Q: The target is the GST C-terminal domain of glutathione S-transferase 2 from Saccharomyces cerevisiae.

Target sequence: TPLEKGVIHMMNKRAELELLDPVSVYFHHATPGLGPEVELYQNKEWGLRQRDKALHGMHYFDTVLRERPYVAGDSFSMADITVIAGLIFAAIVKLQVPEECEALRAWYKRMQQRPSVKKLLEIRSKSS

Starting nanobody, numbered sequentially: ELQLVESGGGLVQAGGSLTVSCAASGFTFSIFLMGWSRQAPGKERELVAMIFSGGATLYADTVEGRFTISRDNAKNTLYLQMNSLKPEDTAMYYCVAVLVEEEGDDADLYFYWGQGTQVTVSG

A model of the two together, with the target as the first chain:
């Protein structure tokens, strides 16, 4: 329905802004990133704030997933895929999901049983 | 037909630069992410770089800021600019694209790989 599509879009946007983007900024500002030839400006304080923003995003999605089987409701959607991408990104930069985010961790374990998600994770392992 | 075709590989001396390209054709779905992986002789493939549809990028630690991923949406072409090349960068470089198709309230991922382009760094 239009309402369901609206919720999916909203939750997808939250995943991009509150998880995926902050992890990327953390990489570029508070880790070696692309190195000194490309990372002409790094602000470590800003990067660490973005790490904290990403952790806050993980707590938010944990709260959502205590109430729903998927990020935007009862069905696997684009919003789930974006959260999965954010968590893959976080793992690559060694940013762990907090232990207290039990619903998010459980959901992520369930998502990893889906064939398409296994293939997405293979980009990291088989391709690299 | 959906295809990814890499090009631009070749022989280059250590310290040099090279750009590899990946042309995507036949795509009718939104491309969620594109990326580069590489496989050196005798080693497992490793992720090099990814770029998401919204522009966020990620790079492997091993490239140490020497590589830049970019995308030309008008041409559906992915680039990897490689600078300060080392012999350790010698590998077959593969392009990957991941598309999302939504069916009603459900979604799924579709994966496409290129054939690879060889990059050889001498010296």
């Amino acid at each position: 329905t239009p309402l369901e599509k609206g919720v999916i879009h909203m939750m997808n946007k939250r995943a991009e802004l509150e998880l995926l983007d902050p992890v990327s900024v953390y990489f570029h500002h508070a880790t070696p990133g692309l190195g000194p030839e490309v990372e002409l400006y790094q602000n470590k304080e800003w990067g660490l704030r973005q790490r904290d923003k990403a952790l806050h995003g993980m707590h938010y999605f944990d709260t959502v997933l205590r109430e729903r089987p998927y990020v935007a409701g009862d069905s696997f959607s684009m919003a789930d895929i974006t959260v999965i991408a954010g968590l893959i990104f976080a793992a690559i930069v060694k940013l762990q999901v907090p232990e207290e985010c039990e619903a998010l961790r459980a959901w992520y374990k369930r998502m990893q049983q889906r064939p398409s998600v296994k293939k997405l994770l293979e980009i990291r392992s088989k391709s690299s | 037909e959906l295809q990814l075709v890499e090009s631009g590989g070749g022989l280059v001396q250590a310290g040099g630069s090279l750009t590899v390209s990946c042309a995507a054709s036949g795509f009718t779905f939104s491309i969620f992410l594109m990326g580069w992986s590489r496989q050196a002789p005798g080693k497992e493939r490793e992720l090099v770089a990814m770029i998401f549809s919204g522009g966020a990028t990620l790079y492997a630690d091993t490239v140490e800021g020497r590589f830049t991923i970019s995308r030309d949406n008008a041409k559906n072409t992915l680039y990897l600019q490689m600078n300060s090349l080392k012999p350790e960068d010698t590998a077959m470089y593969y392009c990957v694209a991941v598309l999302v198709e939504e069916e009603g309230d459900d979604a799924d991922l579709y994966f496409y790989w290129g054939q690879g382009t060889q990059v050889t760094v001498s010296g």

A: Every statement about binding here rests on computed structures, and neither structures nor outcomes are measured.

Q: What does the first step, D106E in the binder's CDR3, do?

A: It is predicted to improve binding. D106 only grazes the target's F76 and R114, whereas E106 rests against target S75. Glutamate keeps the charge and adds a methylene, so the extra reach may be what helps. Although binder V96 loses contact with target I123, E106 is carried forward.

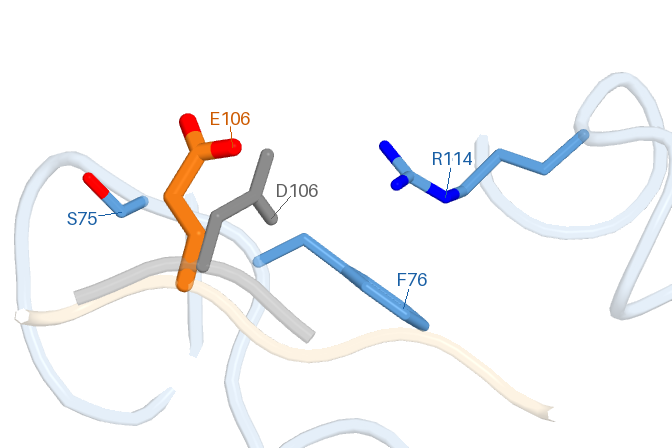
D106E near target S75, F76 and R114, with the old side chain gray, the new one orange and target residues blue. These views use one predicted model apiece and draw its polar contacts as dashes; the description keeps to bonds found in a majority of the models.

Q: What about T57I in CDR2?

A: Predicted binding is about the same as for the best design so far. Threonine's hydrogen bond to target H28 gives way to nonpolar contact with target L34, and binder E106 gains a salt bridge to target R114. Gains and losses may cancel, and T57 stays.

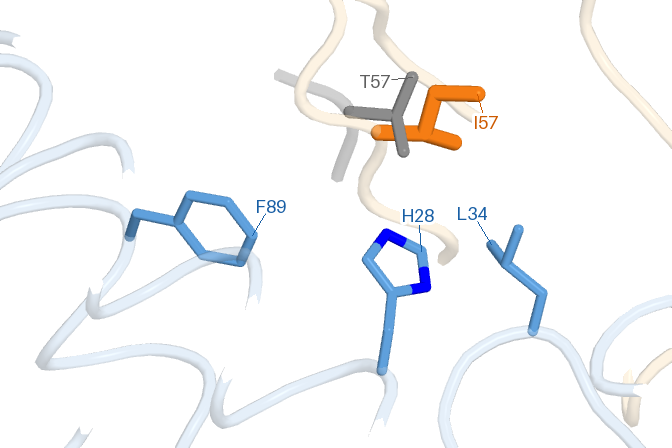
T57I with target H28, L34 and F89.

Q: How does A107E in CDR3 fare?

A: This replacement is predicted to impair binding. A107 lies against target S77 and forms a backbone hydrogen bond with target F76. The glutamate variant cannot be placed reliably, so its contacts are unknown, but a long, charged side chain may not fit so close to the target's loop. Alanine is retained.

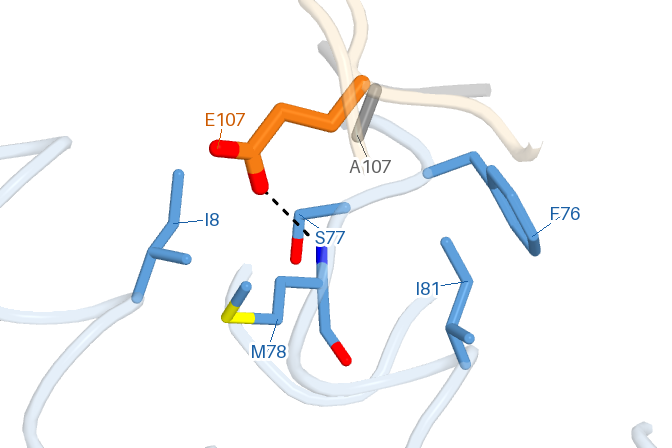
A107E with target I8, F76, S77, M78 and I81.

Q: And L109E, further along that binder loop?

A: Binding is predicted to diminish sharply. L109 nestles against the target's I81, S116 and L120, while glutamate yields no trustworthy model of the complex. The likely cost is burying a charge in a largely hydrophobic patch. The replacement is dropped.

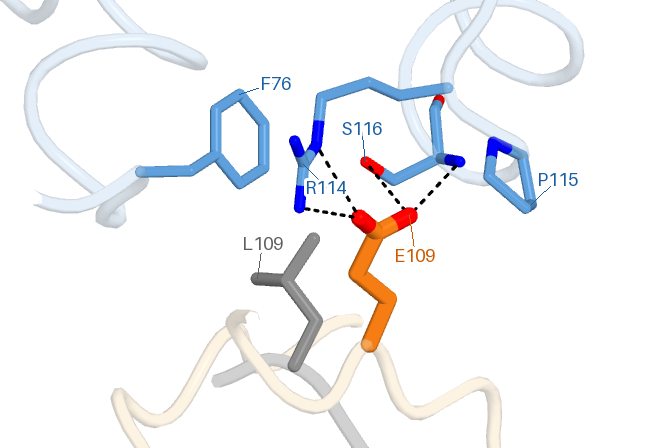
L109E, with the old binder laid onto the new pose, beside target F76, R114, P115 and S116.

Q: What happens with L109M?

A: Methionine is predicted to boost binding. It keeps leucine's contacts with target I81, S116 and L120 and also reaches V117, suggesting that a longer, flexible nonpolar chain fills this patch better. Elsewhere, binder E106 forms a salt bridge with target R114, and binder D105 no longer sits near the like-charged target E4. M109 joins E106 in the best design so far.

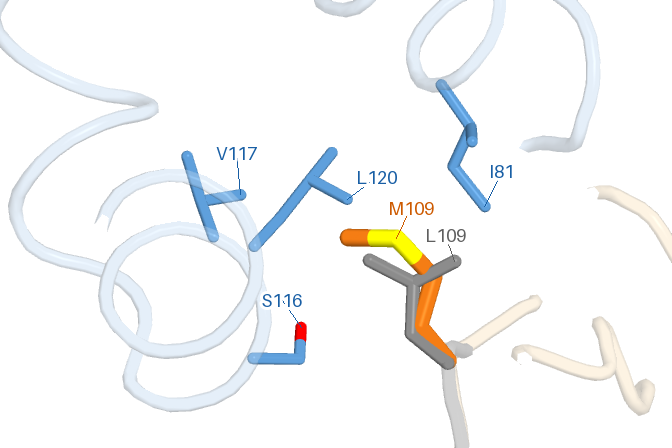
L109M with target I81, S116, V117 and L120.

Q: Back in CDR2, what does T57F do?

A: It is predicted to impair binding. The hydrogen bond to target H28 disappears, and the ring lies against target F27, G33 and L34. The binder also shifts, so that its F32 leaves target M78, I81 and T82 for L120. Accommodating this ring may therefore cost good packing elsewhere. T57 remains.

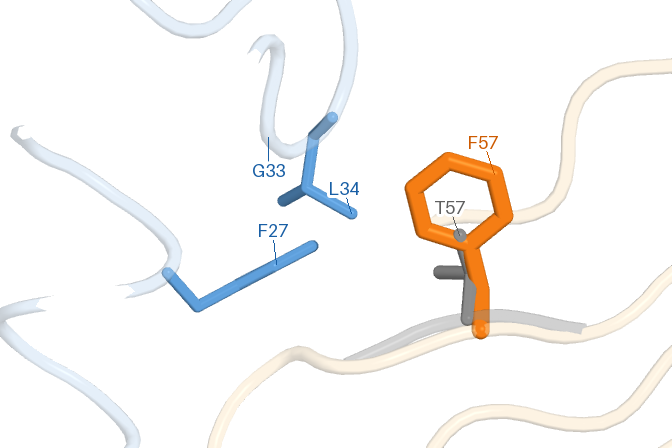
T57F, with the old binder laid onto the new pose, beside target F27, G33 and L34.

Q: How does the step A107V in CDR3 turn out?

A: Valine is predicted to diminish binding. It touches target F76, S77 and I81, but alanine's backbone hydrogen bond to F76 is lost. So are the links from binder E106 to target R114 and from binder D108 to target S116. Together with A107E, this suggests that the position needs a small side chain to let the backbones meet. A107 is kept.

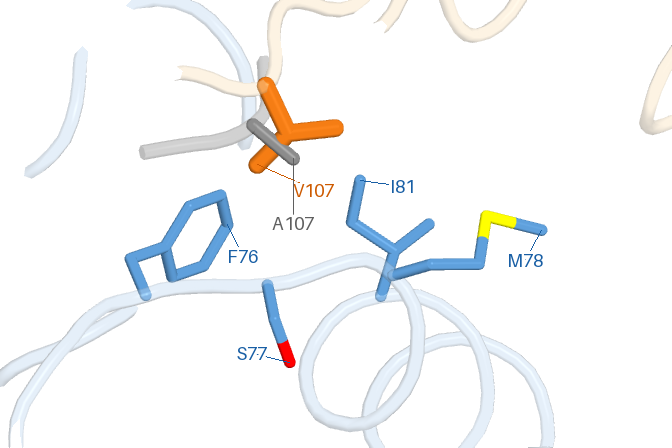
A107V with target F76, S77, M78 and I81.

Q: What follows from F52I in CDR2?

A: Predicted binding is essentially unchanged. In the best design so far, F52 touches target L20 and A85, while the smaller isoleucine reaches only L20. A new contact between binder A56 and target F89 may compensate. The design keeps F52.

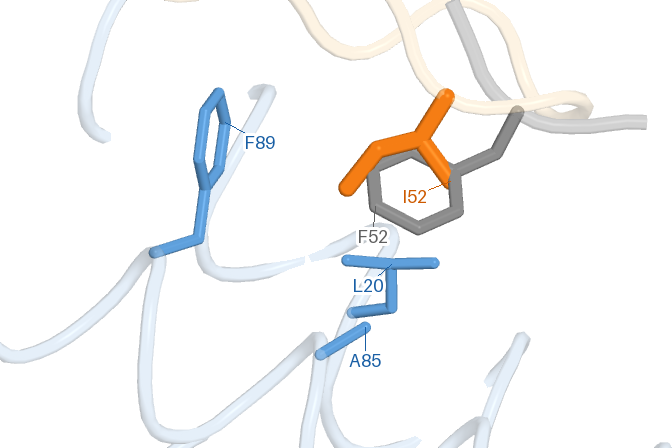
F52I with target L20, A85 and F89.

Q: And M109F in CDR3?

A: The replacement is predicted to impair binding. Phenylalanine still meets target I81 and L120 and adds I84, but gives up S116 and V117, and the binder docks differently. Being hydrophobic is apparently not enough here, perhaps because a rigid ring cannot follow the surface as methionine does. M109 stays.

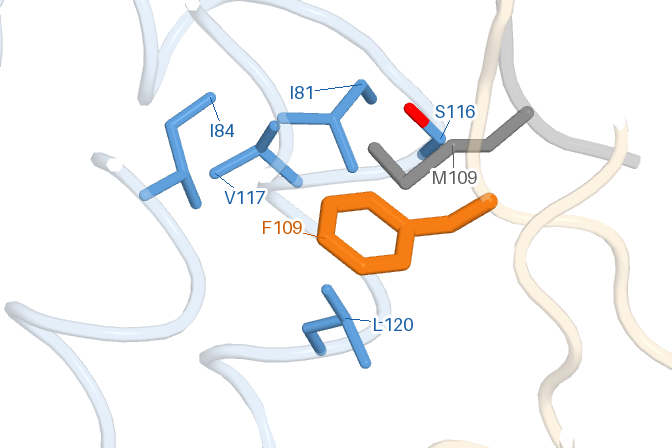
M109F with target I81, I84, S116, V117 and L120.

Q: What about Y110D, right next to it?

A: It leaves predicted binding about level. Neither tyrosine nor aspartate makes lasting contact with the target, which may explain why such different side chains are tolerated. Elsewhere, binder E44 gains a salt bridge to target K126 while binder E106 loses its bridge to target R114. Y110 is retained.

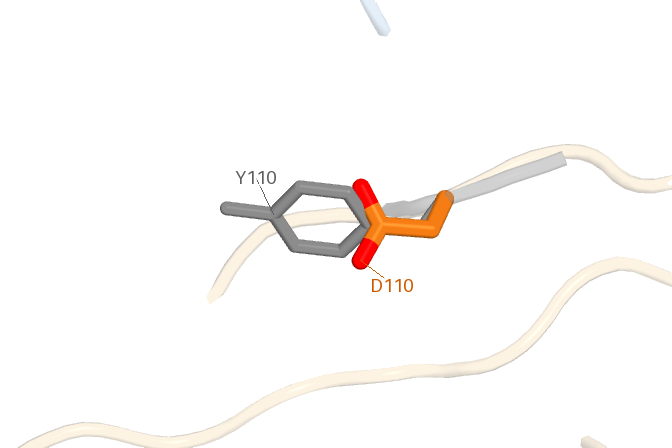
Y110D, with no target residue close enough to be drawn.

Q: How does T57Y in CDR2 compare?

A: Binding is predicted to hold steady. Tyrosine leans on target H28 where threonine formed a hydrogen bond, and the binder's framework gains polar contacts with target S125 and K126. Since isoleucine and tyrosine are both tolerated, neither bulk nor the lost hydrogen bond alone explains the phenylalanine result. T57 again stays.

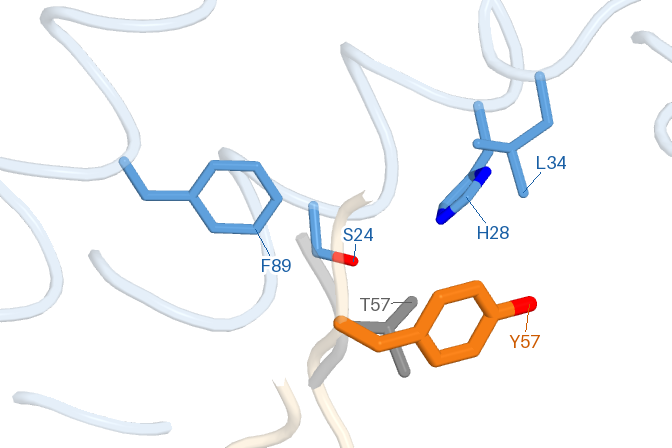
T57Y with target S24, H28, L34 and F89.

Q: What does F29D in CDR1 bring?

A: It is predicted to improve binding slightly. An aromatic side chain becomes a small, charged one, but neither touches the target consistently, so the contacts do not explain the gain. D29 is carried forward with E106 and M109.

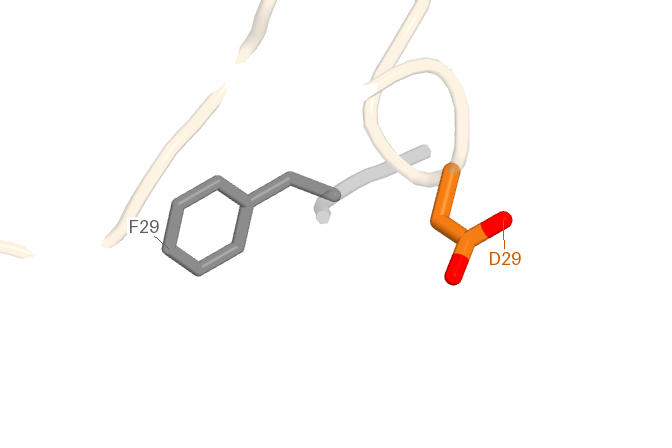
F29D, with no target residue near enough to be shown.

Q: And F111Y in CDR3?

A: Adding the hydroxyl is predicted to diminish binding. Tyrosine keeps phenylalanine's contacts with target S116, K119, L120 and I123, and even hydrogen bonds to the backbone of S116 and L120. However, binder F32, L47 and F52 lose touch with target T82, R124 and A85, respectively. The new bonds may come at the expense of the wider fit, and F111 is kept.

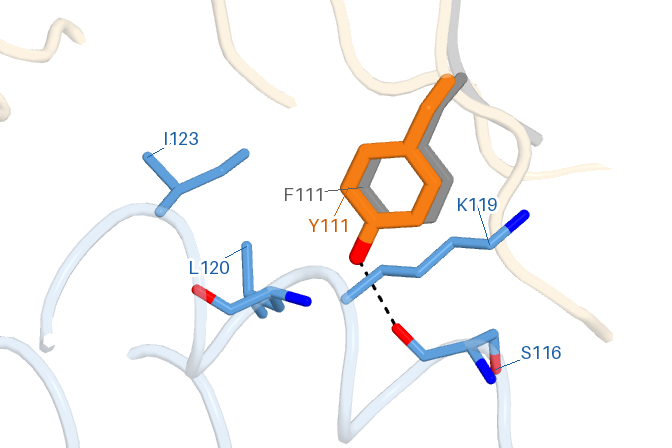
F111Y with target S116, K119, L120 and I123.

Q: What is the effect of L58F in CDR2?

A: This step is predicted to boost binding slightly. Leucine contacts target F89 and I92, and phenylalanine holds both while extending to target F27. A broader ring plausibly suits this aromatic, hydrophobic surface. F58 is adopted.

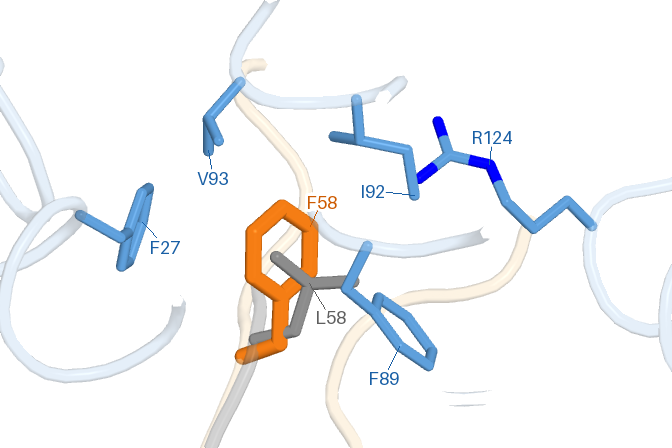
L58F with target F27, F89, I92, V93 and R124.

Q: Which design is best overall?

A: The one combining F29D, L58F, D106E and L109M. Together they are predicted to improve binding greatly over the start, though the modelled interface is only moderately certain.

Final sequence: ELQLVESGGGLVQAGGSLTVSCAASGFTDSIFLMGWSRQAPGKERELVAMIFSGGATFYADTVEGRFTISRDNAKNTLYLQMNSLKPEDTAMYYCVAVLVEEEGDEADMYFYWGQGTQVTVSG

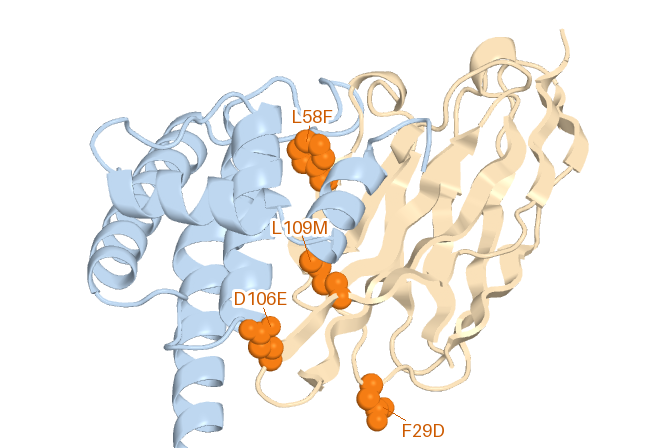
The whole final complex, with the target pale blue, the binder pale orange and side chains that differ from the start as orange spheres.

Q: What does this target want from a binder?

A: The predictions favor well-fitted hydrophobic side chains on its helices. In CDR3, that means flexible M109 against target I81, V117 and L120, and F111 against target L120 and I123. Binder F32 and V100 cover target M78 and I81. In CDR2, M50, F52 and an aromatic residue at 58 gather around target F89, while binder Y59 meets target F27, H28 and L34.

Polar contacts complete the fit. The models favor a small A107 pairing backbones with target F76 and the longer acid E106 reaching target R114, alongside binder D108 bonding to target S116.

They disfavor glutamate or valine at binder position 107, a ring or especially a negative charge at 109, tyrosine at 111 and phenylalanine at 57. Extra local contacts are no guarantee of better predicted binding, particularly when packing elsewhere is lost.